# Editing a nanobody against an archaeal AsnC/Lrp protein

A proline juts from a loop of the target, ringed by aromatic side chains of the starting nanobody. The target is an AsnC/Lrp ligand binding domain-containing transcription regulator from unclassified Theionarchaea.

Target sequence: MECDKMTRAYVLINSKSPELDILTSKIRKIGGIVDVYAVYGSYDIILELEAKNLRKLRDKIIEIRELEDIGETKTLIQMERGEEDNFEEALQ

Starting nanobody: DVQLVESGGGLVQAGGSLRLSCAASGFTFITYYMYWGRQAPGKGREWVSGIKGNDGRTYYADSVKGRFTISRDNAKNTLYLQMNNLKPEDTALYYCARSTLGPSGTTYWGQGTQVTVSS

Co-folded model of the target and the binder:
Amino acid sequence: MECDKMTRAYVLINSKSPELDILTSKIRKIGGIVDVYAVYGSYDIILELEAKNLRKLRDKIIEIRELEDIGETKTLIQMERGEEDNFEEALQ
Amino acid sequence: DVQLVESGGGLVQAGGSLRLSCAASGFTFITYYMYWGRQAPGKGREWVSGIKGNDGRTYYADSVKGRFTISRDNAKNTLYLQMNNLKPEDTALYYCARSTLGPSGTTYWGQGTQVTVSS
Repeated sequence: MECDKMTRAYVLINSKSPELDILTSKIRKIGGIVDVYAVYGSYDIILELEAKNLRKLRDKIIEIRELEDIGETKTLIQMERGEEDNFEEALQ
Repeated sequence: DVQLVESGGGLVQAGGSLRLSCAASGFTFITYYMYWGRQAPGKGREWVSGIKGNDGRTYYADSVKGRFTISRDNAKNTLYLQMNNLKPEDTALYYCARSTLGPSGTTYWGQGTQVTVSS
């Protein structure tokens, strides 16, 4: 009996087009979009997405990056709570 | 209330220049990705040029690169479009817009200012 854990990521996006509504509409068609945030800073959009596993997540990110109006991106993969604890220990 | 008021349109001969202005109010202008769009008679709306709030980086549609220059004055809450070497195909209603996310967000547009380029 196992609960399927979704892999969660945050993709920071700079858009080459000011029509962010059109870009996000195209992104939503890819599927697995949890939420989308307009932001002020080094990037224009934060995209919260999920997938069954890391390979599926990578496939979605590649599909997003292939969209015409996507500029610079940065991907942050959410660590599971246990991994966060181990990661913090390794850094100390 | 968000307001965007365009001005500076008119009739100009091909090869001429115009400068459009957009006075913005009702929101924190400096934080928004702003743009100019246009709509010619019988055609769909298209974006022309955008300028980011964070670093002032600019983008242009291929049809206007090298001829149009977007700028903003954050102290005056004003967006500008300098249009040089105008062509008859630049004839359109030009509007100022504030970028939004969709589909729940409504893009805020002004009423627009008409630019007519005679050959």

Numbering runs sequentially along each chain, without an antibody scheme. The proline is target Pro18, and the binder meets it with Tyr33 and Tyr35 of CDR1 and framework Trp47. Nearby, CDR2 reaches target Tyr40 and Asp44, while CDR3 touches target Leu20 and Asp21. All structures and outcomes here are computed predictions, so experiments might tell a different story. Each mutant is made from, and compared with, the best design so far.

Mutant 1. What happens on changing binder tyrosine 33 to arginine? Prediction: the effect is strongly negative. The tyrosine lies against target Ser17, Pro18, Leu20 and Asp44 and hydrogen bonds to the Ser15 backbone. The mutant has no reliable modelled pose, perhaps because a charge sits poorly beside nonpolar proline and leucine.

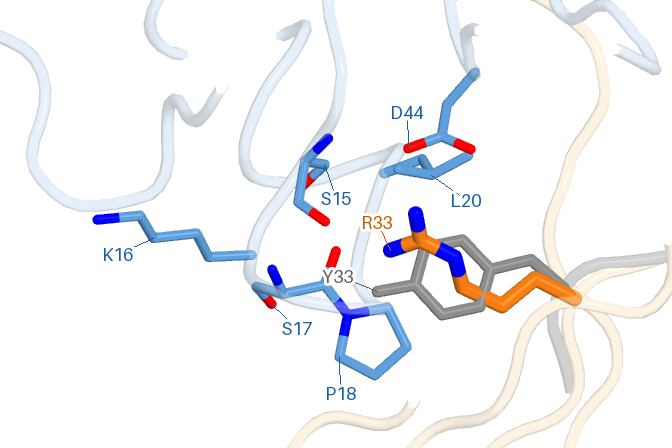
Tyrosine 33 to arginine, overlaid on the earlier pose, with the old side chain gray, the new one orange and target residues, including Pro18 and Leu20, blue. Here and below, any dashes link polar atoms that lie close in one sampled model; the text goes by what most predictions agree on, which may be fewer bonds.

Mutant 2. What about tyrosine 33 to leucine, with threonine 100 to lysine in CDR3? Prediction: the effect is positive, and both edits carry forward. Leucine keeps only the nonpolar contacts with target Pro18 and Leu20. Where threonine merely grazed the target, lysine rests against Leu20, Asp21 and Ala38 and hydrogen bonds to Thr24, despite the like charge of target Arg28 nearby. This mutant alone cannot divide the credit.

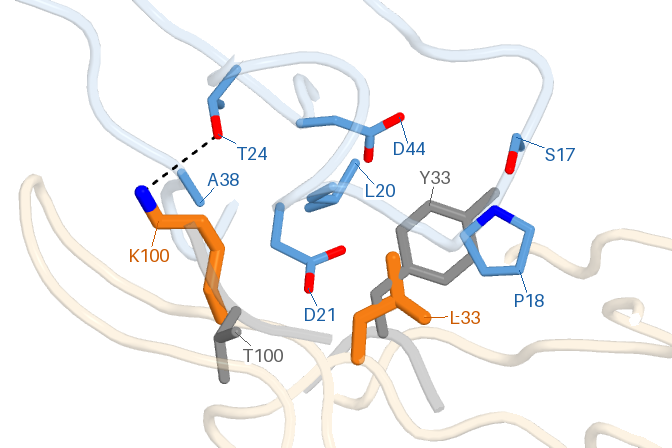
Tyrosine 33 to leucine and threonine 100 to lysine, with target Pro18, Leu20, Asp21 and Thr24.

Mutant 3. How does CDR3 take serine 99 to valine plus proline 103 to leucine? Prediction: the pair has a negative effect. Valine touches target Leu20 but cannot make serine's hydrogen bonds to the Pro18 and Leu20 backbone. Leucine preserves proline's contacts with target Arg28 and Tyr37, while binder Lys100 loses some packing. Either edit could be responsible.

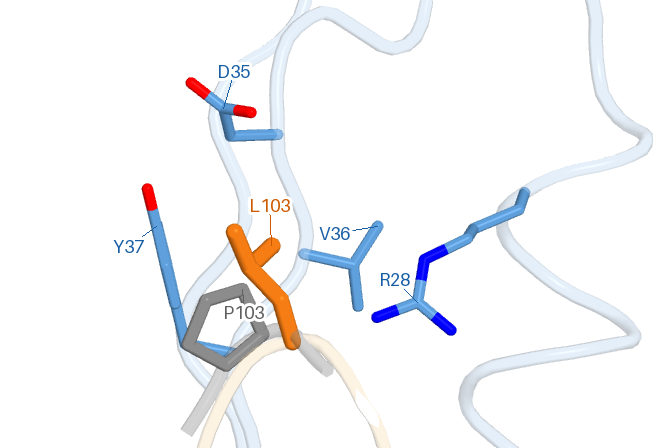
Proline 103 to leucine, beside target Arg28 and Tyr37.

Mutant 4. What follows from glycine 53 to methionine in CDR2, with lysine 100 to tyrosine? Prediction: a large negative effect. Glycine hardly reached target Tyr40, and neither new side chain finds a lasting contact. Lysine's packing and its bond to target Thr24 disappear, and binder Asn54 stops packing against target Tyr40 and Gly41, so both loops are disturbed.

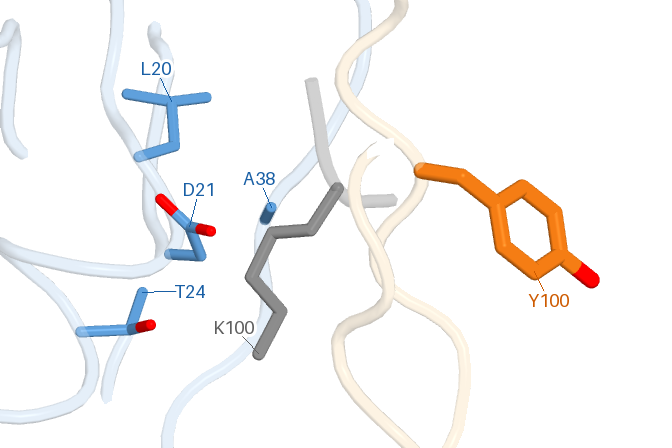
Lysine 100 to tyrosine, near target Leu20, Asp21, Thr24 and Ala38.

Mutant 5. What does reverting leucine 33 to tyrosine do? Prediction: the effect is negative, so leucine helps in its own right. Tyrosine regains target Ser17 and Asp44, but binder Lys52 trades its bonds to the target's Gly41 and Tyr43 backbone for one to Asn14. The smaller leucine may let neighbouring side chains settle more favorably.

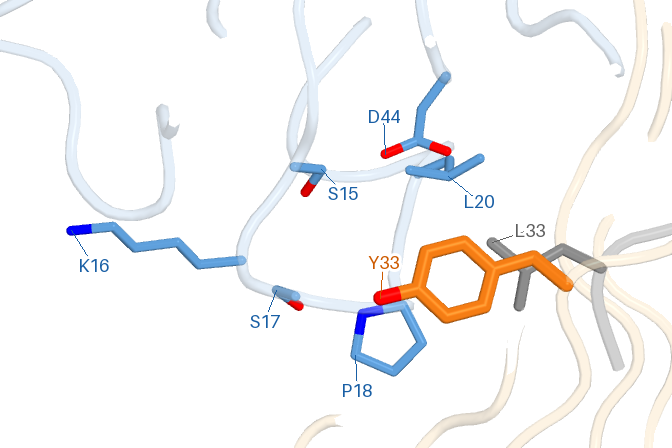
Leucine 33 to tyrosine, against target Ser17, Pro18, Leu20 and Asp44.

Mutant 6. How does arginine 57 to histidine fare in CDR2? Prediction: the effect is neutral, and arginine stays. Arginine forms a salt bridge with target Asp44 and hydrogen bonds to Asn14 and the Ser42 backbone, whereas histidine holds nothing consistently. The contacts do not explain why this loss costs so little.

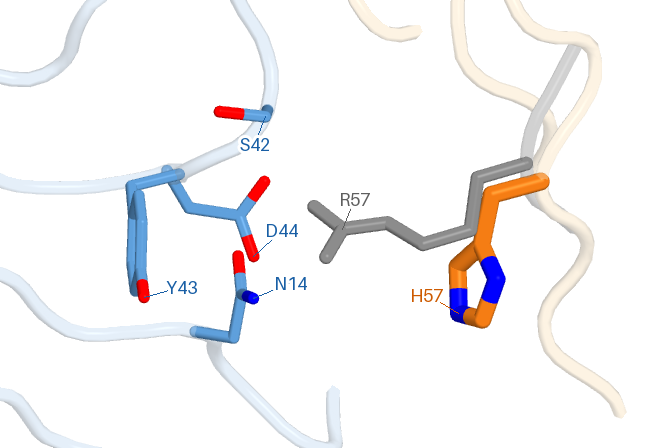
Arginine 57 to histidine, near target Asn14, Ser42 and Asp44.

Mutant 7. And tyrosine 59 to phenylalanine, also in CDR2? Prediction: a positive effect makes this the best design so far. The ring still covers target Lys16, Ser17 and Pro18, though the hydrogen bond to Asp44 goes with the hydroxyl. Possibly that bond never repaid the cost of taking a polar group out of water.

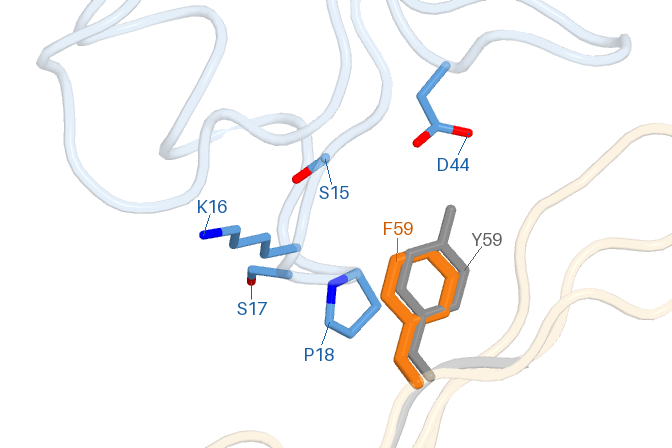
Tyrosine 59 to phenylalanine, with target Lys16, Ser17, Pro18 and Asp44.

Mutant 8. What comes of phenylalanine 59 to aspartate with glycine 102 to tyrosine in CDR3? Prediction: together their effect is strongly negative. The mutant cannot be placed on the target with confidence. Aspartate removes the ring covering target Pro18, while tyrosine might crowd the spot where glycine makes a backbone hydrogen bond with target Ala38.

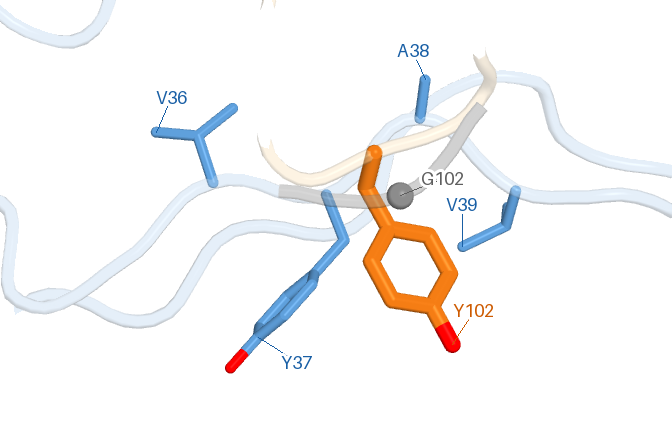
Glycine 102 to tyrosine, overlaid on the earlier pose beside target Tyr37, Ala38 and Val39.

Mutant 9. How does CDR2 respond to glycine 50 to arginine plus lysine 52 to leucine? Prediction: the effect is negative and large. No dependable pose emerges. Leucine cannot reproduce lysine's salt bridge to target Asp44 or its bonds to the target backbone, and arginine adds bulk where glycine just brushed target Pro18. Their separate costs are unknown.

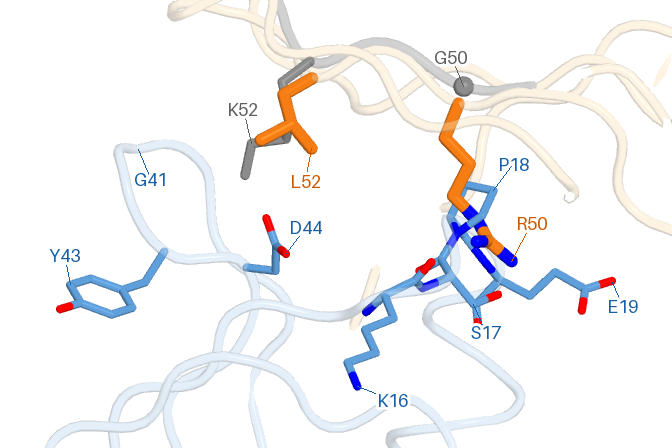
Glycine 50 to arginine and lysine 52 to leucine, overlaid on the earlier pose near target Pro18 and Asp44.

Mutant 10. What does proline 103 to glutamate do? Prediction: its effect is neutral, so proline remains. Glutamate still leans on target Tyr37, but loses the backbone hydrogen bond to target Arg28 and approaches the like charge of Asp35. This position seems fairly tolerant.

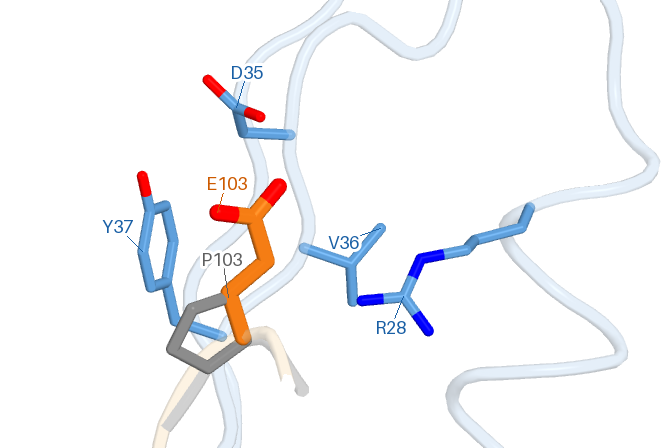
Proline 103 to glutamate, with target Arg28, Asp35 and Tyr37.

Mutant 11. What about asparagine 54 to aspartate in CDR2? Prediction: essentially no effect, and asparagine is kept. The two have similar shapes, and both nestle against target Tyr40 and Gly41 and hydrogen bond to the Gly41 backbone.

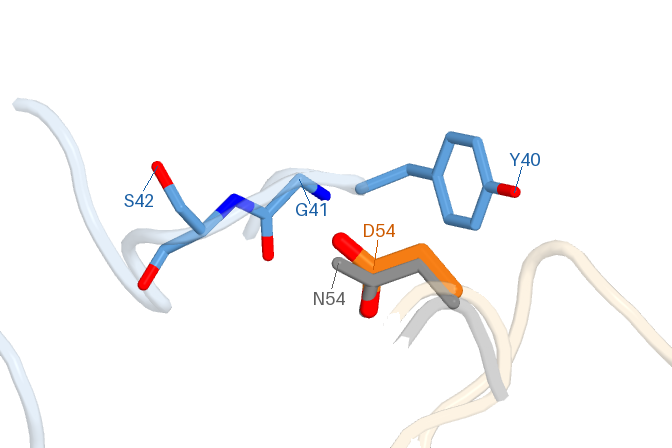
Asparagine 54 to aspartate, beside target Tyr40 and Gly41.

Mutant 12. How do tyrosine 35 to glutamate and glycine 50 to alanine fare together? Prediction: they have a strongly negative effect. Tyrosine lay against target Pro18 and Glu19, and the mutant's placement is uncertain. Glutamate may repel target Glu19, though crowding from alanine near Pro18 cannot be excluded.

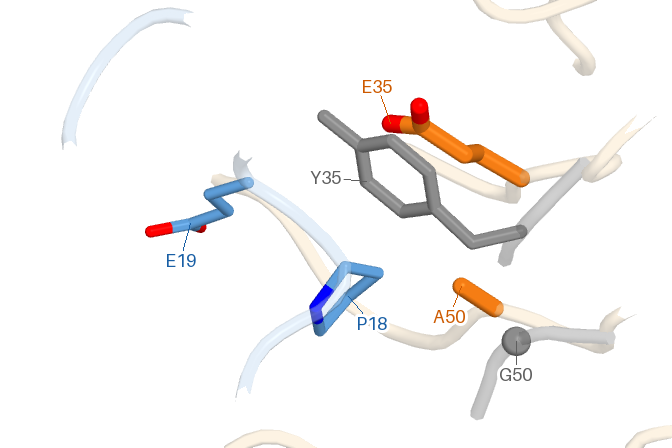
Tyrosine 35 to glutamate and glycine 50 to alanine, with target Pro18 and Glu19.

Mutant 13. What does phenylalanine 59 to aspartate do alone? Prediction: the effect is strongly negative. A short, charged side chain replaces the ring over target Lys16, Ser17 and Pro18, and no trustworthy pose remains. This edit could account for mutant 8 by itself, leaving the tyrosine at binder position 102 unjudged.

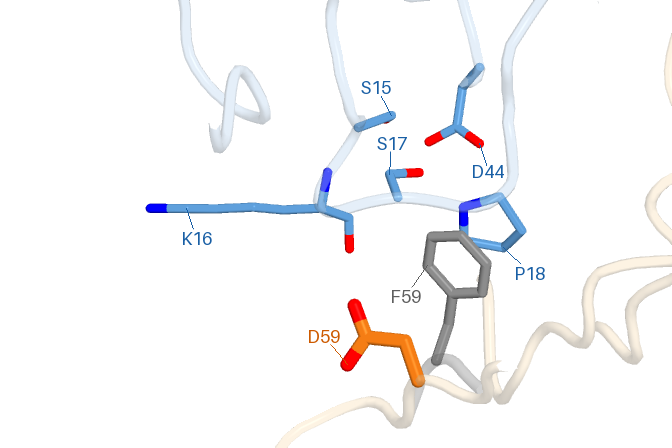
Phenylalanine 59 to aspartate, overlaid on the earlier pose by target Lys16, Ser17 and Pro18.

Mutant 14. And phenylalanine 59 to tryptophan? Prediction: here the effect is negative. Tryptophan keeps target Ser17 and Pro18, adds Asp44 and a bond to the Ser15 backbone, and leaves Lys16. Binder Lys52 loses its bonds to the target's Gly41 and Tyr43 backbone, suggesting that the larger ring shifts CDR2.

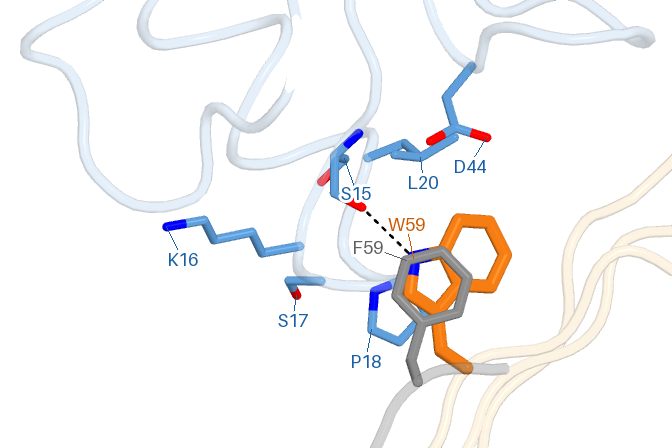
Phenylalanine 59 to tryptophan, with target Ser15, Ser17, Pro18 and Asp44.

Mutant 15. What follows from leucine 101 to isoleucine in CDR3? Prediction: a negative effect. Leucine fits against target Val39 and Tyr40, whereas isoleucine only skims Ala38, and binder Lys100 loses its bond to target Thr24. Branching closer to the backbone probably spoils the fit.

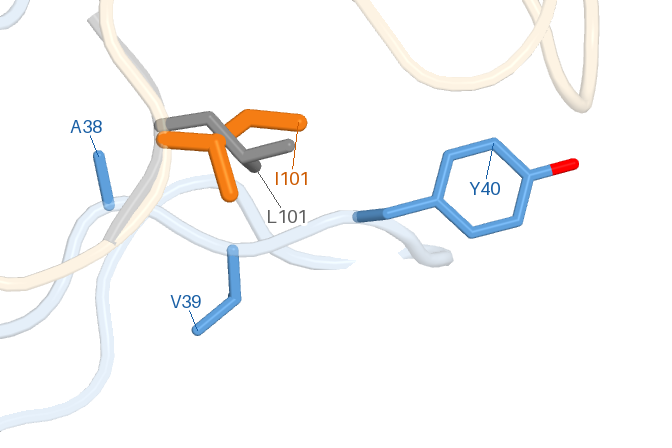
Leucine 101 to isoleucine, near target Ala38, Val39 and Tyr40.

Mutant 16. How does phenylalanine 59 to leucine compare? Prediction: the effect is neutral, and phenylalanine stays. Leucine covers the same target residues, Lys16, Ser17 and Pro18, although binder Lys100 lets go of target Thr24. A nonpolar side chain of moderate size appears to matter more here than aromaticity.

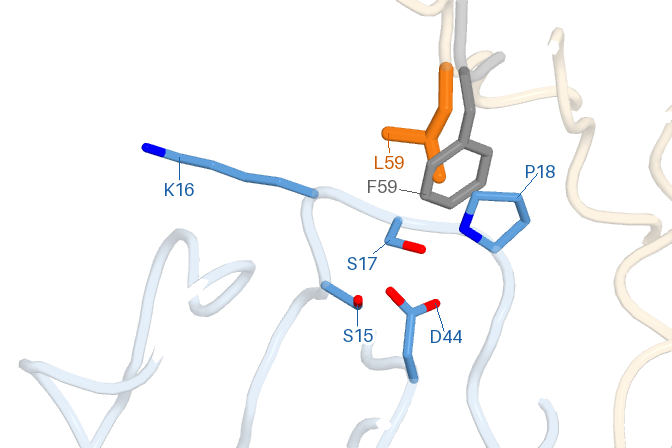
Phenylalanine 59 to leucine, against target Lys16, Ser17 and Pro18.

Mutant 17. What about asparagine 54 to isoleucine together with leucine 101 to isoleucine? Prediction: the combined effect is strongly negative. Binder Ile54 touches target Tyr40 but loses both packing and hydrogen bonding at Gly41, while binder Ile101 again gives up target Val39 and Tyr40. The drop exceeds that of mutant 15, suggesting that the polar contact at position 54 matters.

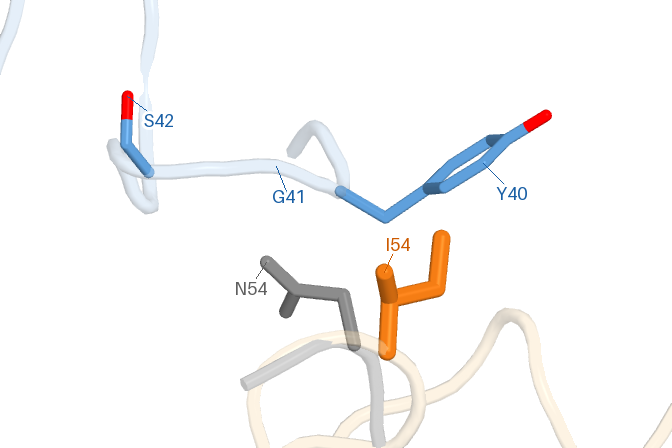
Asparagine 54 to isoleucine, beside target Tyr40 and Gly41.

Mutant 18. What does serine 99 to methionine do? Prediction: it has a large negative effect. Methionine spreads over target Glu19, Leu20 and Asp21 but forfeits serine's bonds to the target backbone. Binder Lys52 and Asn54 also lose their bonds to target Gly41. As with valine in mutant 3, extra packing seems a poor substitute for the small hydroxyl.

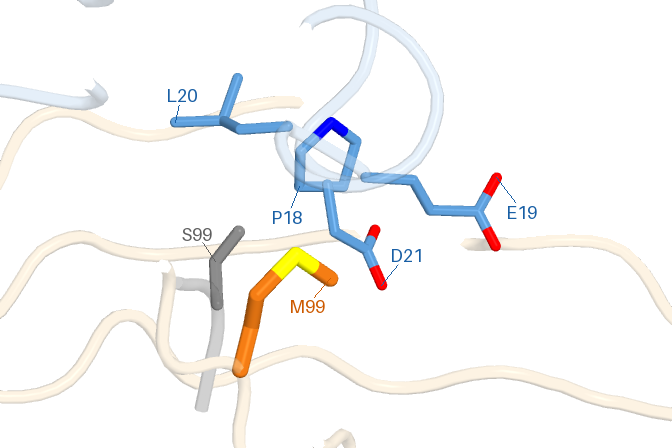
Serine 99 to methionine, with target Pro18, Glu19, Leu20 and Asp21.

The best design overall is mutant 7, carrying tyrosine 33 to leucine, tyrosine 59 to phenylalanine and threonine 100 to lysine. Its predicted effect relative to the start is positive, and its interface is modelled with moderate confidence.

Final nanobody: DVQLVESGGGLVQAGGSLRLSCAASGFTFITYLMYWGRQAPGKGREWVSGIKGNDGRTFYADSVKGRFTISRDNAKNTLYLQMNNLKPEDTALYYCARSKLGPSGTTYWGQGTQVTVSS

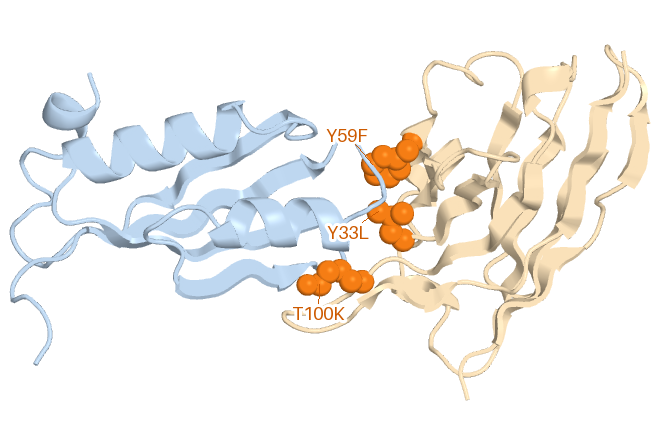
The final complex, with the target pale blue, the binder pale orange and side chains that differ from the start as orange spheres.

What does this target want from a binder? Around target Pro18, the predictions favor a largely nonpolar cradle: leucine at binder position 33 and phenylalanine or leucine at 59, alongside Tyr35 and Trp47. On either side they favor polar groups that reach the target's backbone, namely serine at 99 and asparagine or aspartate at 54. Binder Leu101 suits target Val39 and Tyr40. The favored design also has binder Lys52 paired with target Asp44 and binder Lys100 reaching target Thr24, though neither lysine is assessed by a single edit.

Binder positions 57 and 103 look more forgiving. The predictions disfavor arginine at 33, aspartate or tryptophan at 59, isoleucine at 101, and nonpolar replacements for the hydrogen bonding side chains at 54 and 99.